# Nanobody design against a MarR family transcriptional regulator

The target was a DNA-binding MarR family transcriptional regulator from Alphaproteobacteria.

Target sequence: MANDLSRTRAERVAHRKSHQEANIFSRLAAASATSRAHAQRLLKQSSGLSIVEWRVLWDLSEAQPLSVRDFANIQRNDHSLISRALPQMQKKGYLVLSQDPNDKRQTLVTLTEKGRAAFDQAAPIMKARRDMLRATFTAEEASLFLTFIERFENSLEPSSGQKNIETE

Starting nanobody, numbered sequentially along the chain: QVQLQESGGGLVQAGGSLRLSCAASGNISGIVLIGWYRQAPGKEREFVAGIILTIIMSADSVKGRFTISRDNAKNTVYLQMNSLKPEDTAVYYCAAATLKKDQGYWGQGTQVTVSS

Computed backbone of the complex, before any changes:
């Protein structure tokens, strides 16, 4: 307490930052933000795509047709983020939204020729990024990294055989 | 077709410096990535430093010691290696990639040996 009152603002900020960098939760959020910013700079230089647009086009290139629910499942993202992006991407000519013939409440998404071209402009650059980052780790280090991420994630989900409490 | 020719490798004492060069020739207009990897005996090839479009990347193990730069007039990329350690001993490879899918190119490699 007394040390905090006797320090300059710059000293208090540095001390707080150092403490937060030892915090796994704060560090994970910061690392994700850093990775996203790096990817966004490369996307703007190559294709002009946003990260959201890139990821939608990438998922479609591999697995189209996809519904909004499929995107959210694959990306483990908020449905509302995907729902907002898709109409704007259709407006840009990247993809087509159509009604699912098996479920009229579902919208299916497929690539256009323009969307494929935008993907193809970005894909080799984003692959180069992934390959270079992957090569900073040995195979063993990368495997361990994934294991720790999975352990963290699994601790936040219901155990096998348990479900969250439902209201009906 | 792209050809990459490395030079500047050799034997140096710990704490010393070397500058590696990678000269690119052939159909180079489509190169979007160029950089350096290294491989020590019995180890996996690892990334050292590279340039993707205009963005420089480098491995944590070499930050502050190695600097990558490019001379567009000579179509050459350099790796300035300072404060060398025995752990930097490896074959250093220049690599490039183009916008075309699955078109990557590698040089023949140049040996760097850092003695204690």
């Amino acid at each position: 307490m007394a040390n905090d009152l006797s320090r300059t603002r710059a000293e208090r900020v540095a001390h707080r930052k150092s403490h937060q960098e030892a915090n796994i939760f704060s560090r994970l959020a910061a690392a994700s933000a850093t990775s996203r910013a790096h990817a966004q700079r490369l996307l703007k230089q190559s294709s002009g795509l946003s990260i959201v647009e890139w990821r939608v086009l990438w998922d479609l290139s591999e697995a189209q047709p996809l519904s909004v629910r499929d995107f959210a499942n694959i990306q483990r993202n908020d449905h509302s983020l995907i729902s907002r992006a898709l109409p704007q991407m259709q407006k840009k000519g990247y993809l087509v939204l159509s009604q699912d013939p098996n479920d009229k409440r579902q919208t299916l998404v497929t690539l256009t020729e323009k969307g494929r071209a935008a993907f193809d402009q970005a894909a080799p650059i984003m692959k180069a990024r992934r390959d270079m980052l992957r090569a900073t780790f040995t195979a063993e280090e990368a495997s361990l990294f994934l294991t720790f991420i999975e352990r963290f994630e699994n601790s936040l989900e219901p155990s096998s055989g348990q479900k969250n409490i439902e209201t009906e | 077709q792209v050809q990459l020719q490395e030079s500047g490798g050799g034997l140096v004492q710990a704490g010393g410096s070397l500058r590696l060069s990678c000269a690119a020739s052939g159909n180079i207009s489509g190169i979007v990535l160029i950089g350096w990897y290294r491989q020590a005996p019995g180890k996996e090839r690892e990334f050292v430093a590279g340039i993707i479009l205009t963005i420089i990347m480098s491995a944590d193990s070499v930050k502050g010691r190695f600097t990558i730069s490019r001379d567009n007039a000579k179509n050459t990329v350099y790796l300035q290696m300072n404060s060398l350690k025995p752990e930097d001993t490896a074959v250093y490879y220049c690599a490039a990639a183009t916008l075309k899918k699955d078109q990557g190119y590698w040089g023949q490699g140049t040996q760097v040996t850092v003695s204690s």

All structures and binding effects described here were computed, not observed in experiments.

## Step 1: L53→A

In the binder's CDR2, L53 rested against target Q45, S46 and I125. What L53→A did to predicted binding was weaken it sharply, and the starting design remained the current lead.

The variant had no reliable modelled pose. Leucine had bridged two helical stretches of the target, and alanine's lone methyl group was probably too short to do so.

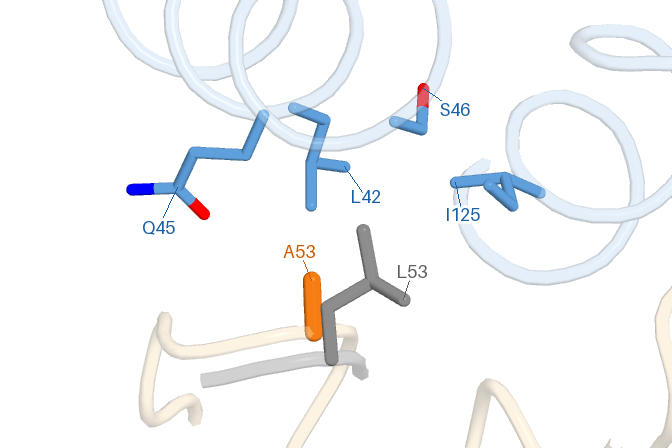
L53→A near target L42, Q45, S46 and I125, with the old side chain in gray, the new one in orange and target residues in blue. Here and below, any dashes link polar atoms that lie close in one sampled model; some don't hold up in repeat predictions, and the text doesn't count them.

## Step 2: G50→W

G50, also in CDR2, only grazed target M132. The computed verdict on G50→W was much worse binding, and the swap was dropped.

No trustworthy placement of the binder emerged. Glycine has no side chain, so the space beside it may have been far too tight for tryptophan's rings.

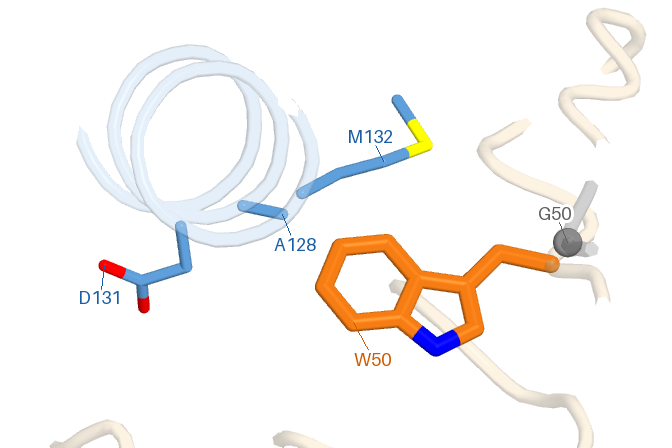
G50→W near target A128, D131 and M132.

## Step 3: L33→F, L53→Y and L99→V

L33 in CDR1 lay against target A128 and M132, L53 met target Q45, S46 and I125, and L99 in CDR3 brushed target Q121, P124 and I125. The triple variant was predicted to bind far worse than the current lead and was discarded.

Its pose was too uncertain to interpret. The aromatic rings may have crowded sites that had accommodated leucine, but no single swap could be blamed.

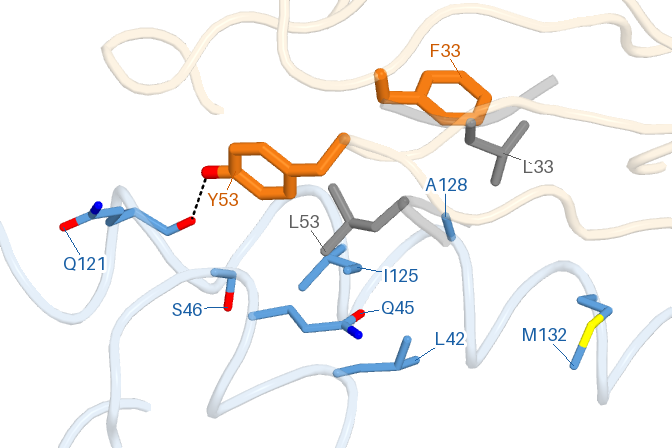
L53→Y and L33→F near target L42, Q45, S46, Q121, I125, A128 and M132.

## Step 4: L99→N

This step changed only L99, with its glancing contacts to target Q121, P124 and I125. The L99→N variant's affinity was estimated to be higher than that of the current lead, which it replaced.

N99 kept just a light touch on target P124, so no new contact explained the gain. A polar amide may have suited this edge position better than a poorly buried leucine.

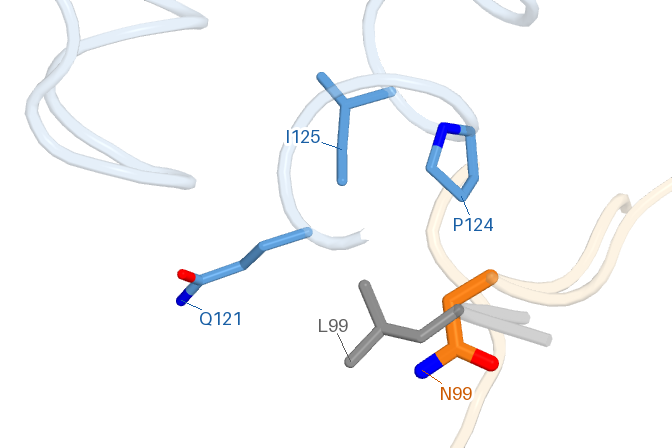
L99→N near target Q121, P124 and I125.

## Step 5: A97→Y

A97 in CDR3 had no consistent contact with the target. With A97→Y, predicted binding came out about equal to that of the current lead, and the swap was not kept.

Y97 reached target A128 and D131 and hydrogen-bonded to D131. Elsewhere, binder E44 gained contact with target A139, while binder T54 lost a backbone hydrogen bond to target Q45. Gains and losses may have cancelled, a reminder that an added hydrogen bond need not improve a design.

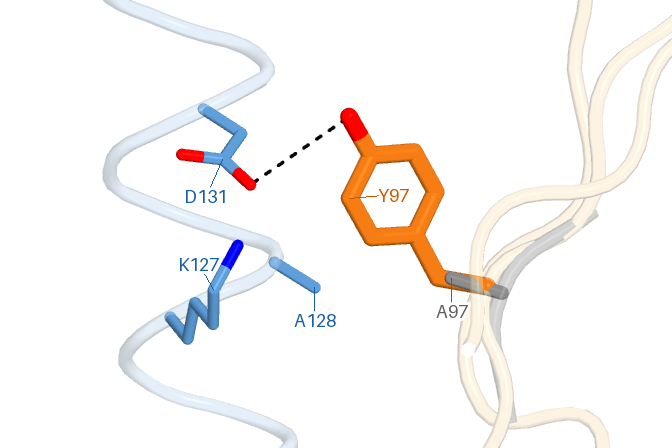
A97→Y near target K127, A128 and D131.

## Step 6: I52→L, L53→H and N99→T

I52 in CDR2 nestled among target L42, A128, R129 and M132. Its neighbor L53 touched target Q45, S46 and I125, and N99 skimmed target P124. What these swaps did to modelled binding was weaken it, so the current lead stood.

L52 and T99 retained their predecessors' partners. H53, however, lost target I125, and binder T54 lost its backbone hydrogen bond to target Q45. A polar ring at 53 plausibly suited I125 less well than leucine, although its effect was not isolated.

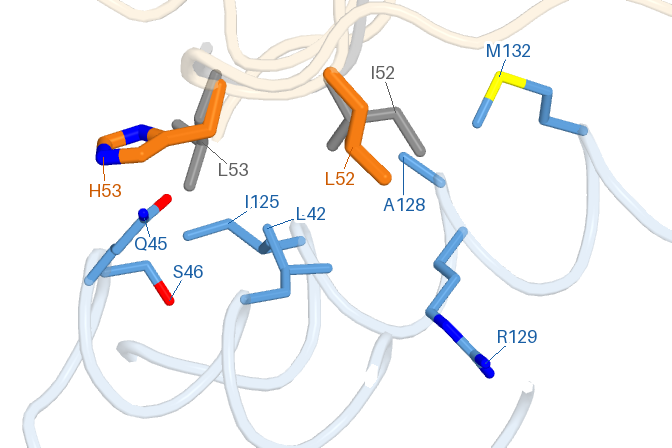
I52→L and L53→H near target L42, Q45, S46, I125, A128, R129 and M132.

## Step 7: A97→Y, Q103→D and G104→P

None of these CDR3 residues had a lasting contact with the target. The predicted verdict on the combination was greatly improved binding, and it became the current lead.

Y97 again lay against target A128 and D131, with a hydrogen bond to D131. D103 and P104 made no persistent contact, while binder I52 lost target M132 and binder I55 lost target Q45.

The contacts did not explain so large a gain. Since A97→Y alone had been neutral, one or both of the other swaps evidently mattered, perhaps together with the tyrosine. Proline restricts the backbone and could have steadied the loop.

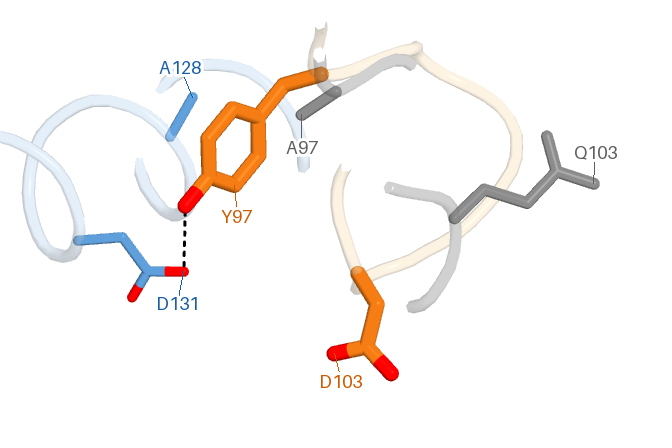
A97→Y and Q103→D near target A128 and D131.

## Step 8: I55→V

I55 in CDR2 leaned on target R41 and L42. The I55→V variant was predicted to bind worse than the current lead and was set aside.

V55 touched the same residues. Valine is one carbon smaller, so it probably covered L42 and the hydrocarbon stem of R41 less fully.

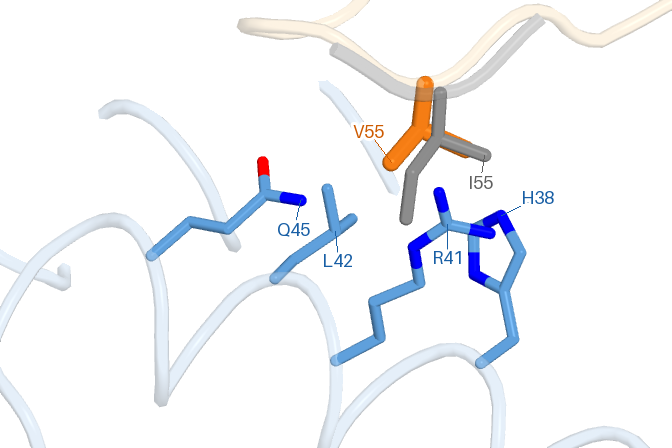
I55→V near target H38, R41, L42 and Q45.

## Step 9: T54→D, M57→L and Y97→Q

In CDR2, T54 touched and hydrogen-bonded to target Q45, and M57 lay against target H38 and M132. Y97 contacted target A128 and hydrogen-bonded to target D131. This variant's affinity was estimated to be far lower than that of the current lead, and it went no further.

No dependable pose was found. Placing a charge at 54 or removing the ring at 97 could have been costly, but the three effects could not be separated.

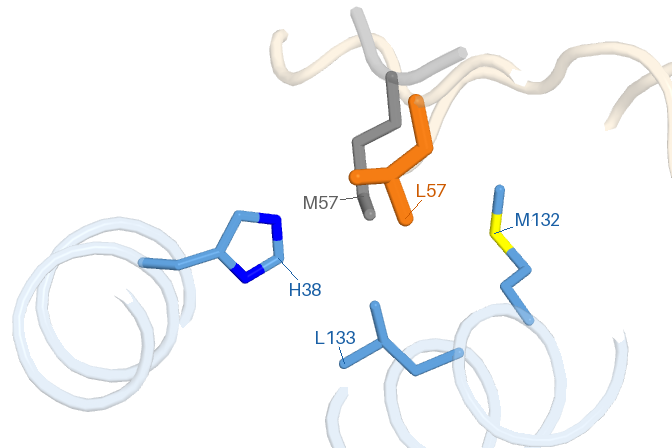
M57→L near target H38, M132 and L133.

## Step 10: L33→A

In the current lead, L33 sat against target A128. With L33→A, computed binding came out stronger, and this variant took over as the current lead.

A33 only lightly touched target A128 and M132, but other binder residues gained contacts: V32 with target P124, I52 with target M132 and I55 with target Q45. Binder N99 lost target P124. Trimming the leucine may have let its neighbors settle closer to the helices.

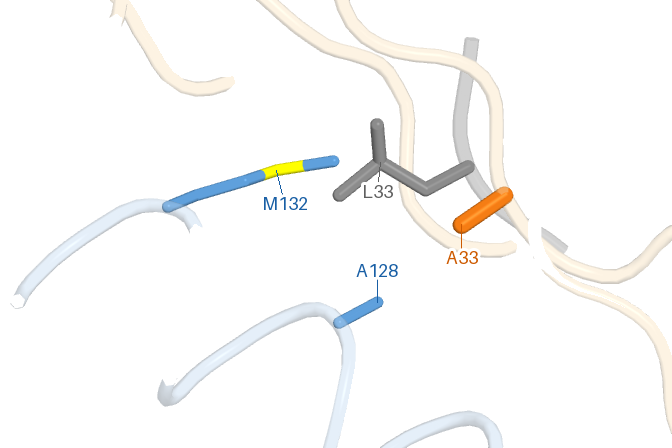
L33→A near target A128 and M132.

## Step 11: T54→I, I55→L and M57→R

T54 hydrogen-bonded to target Q45, I55 covered target R41, L42 and Q45, and M57 reached target H38, M132 and L133. What this trio did to predicted binding was weaken it, and none was carried forward.

I54 touched Q45 but lacked the hydroxyl for the hydrogen bond. L55 retained only L42, and R57 only H38, its charge probably ill suited to the nonpolar M132 and L133. Any of these losses could have contributed.

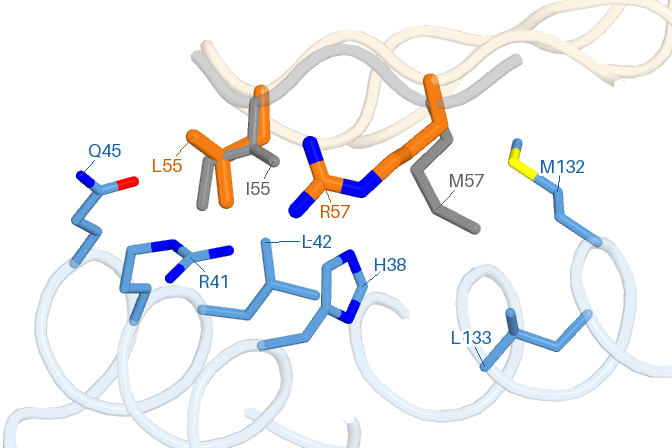
M57→R and I55→L near target H38, R41, L42, Q45, M132 and L133.

## Step 12: L53→I

L53 still spanned target Q45, S46 and I125. The modelled verdict on L53→I was steady binding, and the current lead kept its leucine.

I53 met the same partners. Set beside the alanine result, this suggested that the site needed nonpolar bulk but tolerated different branching.

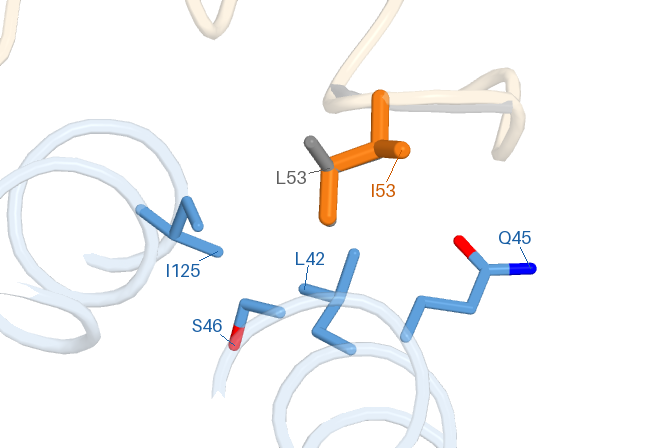
L53→I near target L42, Q45, S46 and I125.

## Step 13: M57→L

Here M57, in contact with target H38, M132 and L133, was changed alone. The M57→L variant was predicted to bind about as well as the current lead, which stayed in place.

L57 kept H38 and L133 but lost M132. Another nonpolar side chain apparently sufficed, making this swap an unlikely sole cause of the drop in step 9.

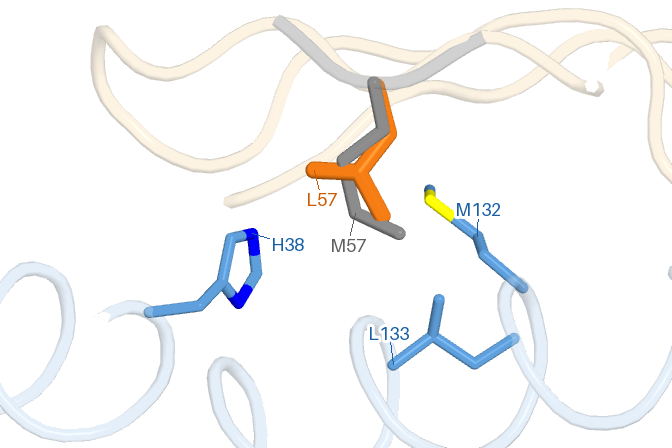
M57→L near target H38, M132 and L133.

## Step 14: Y97→H

Y97 now touched target K127, A128, D131 and M132 and hydrogen-bonded to D131. The Y97→H variant's affinity was estimated to be close to that of the current lead, and tyrosine was retained.

H97 contacted only A128 and D131, without the hydrogen bond, and binder I52 lost target I125. Meanwhile, binder T54 and D102 gained backbone hydrogen bonds to target Q45 and K127, respectively, and binder N99 regained target P124. These shifts may have compensated, and the bond to D131 appeared dispensable.

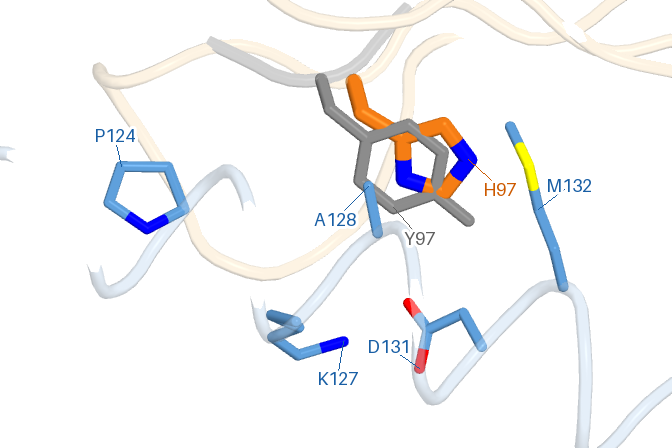
Y97→H near target P124, K127, A128, D131 and M132.

## Step 15: G50→D, Y97→D and D103→N

G50 grazed target M132, Y97 lay along target K127, A128, D131 and M132, and D103 just reached target K127. With these swaps, predicted binding came out far weaker than for the current lead, and they were rejected.

The variant had no credible pose. D97 might have repelled target D131, and D50 might have forced a charge into a tight, nonpolar space, but neither was tested alone.

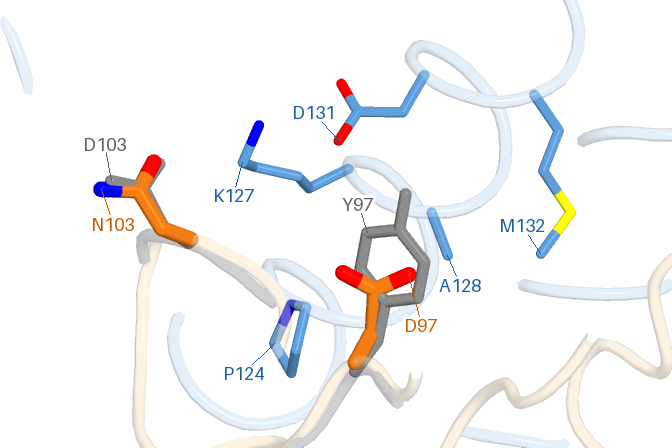
Y97→D and D103→N laid onto the earlier design's pose, near target P124, K127, A128, D131 and M132.

## The final design

The best design came from step 10 and carried L33→A, A97→Y, L99→N, Q103→D and G104→P. It had a confidently modelled interface and was predicted to bind far better than the starting nanobody.

Final sequence: QVQLQESGGGLVQAGGSLRLSCAASGNISGIVAIGWYRQAPGKEREFVAGIILTIIMSADSVKGRFTISRDNAKNTVYLQMNSLKPEDTAVYYCAAYTNKKDDPYWGQGTQVTVSS

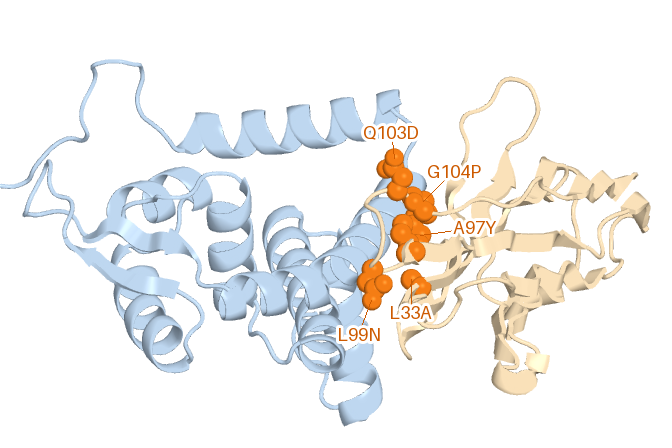
The whole final complex, with the target in pale blue, the binder in pale orange and side chains that differ from the start as orange spheres.

## What this target wants from a binder

The predictions favored nonpolar coverage of a largely helical site, carried mainly by CDR2. Binder I52 sat among target L42, I125, A128, R129 and M132. Position 53 suited leucine or isoleucine, 55 favored isoleucine over valine, and 57 accepted methionine or leucine. Binder T54 supplied a hydrogen bond to target Q45.

Binder V32 covered target P124 and I125, while framework residues Y37, E44 and F47 held the region around target A135 to A139, partly through hydrogen bonds to its backbone. These binder positions were never varied.

The predictions also favored small residues at 33 and 50, asparagine over leucine at 99, and tyrosine or histidine at 97 in a loop carrying D103 and P104. They argued against shortening 53 or 55 and against tryptophan at 50. Aromatic rings at 33 or 53 and charges at 50, 54, 57 or 97 also looked unfavorable, though that evidence came only from combined swaps.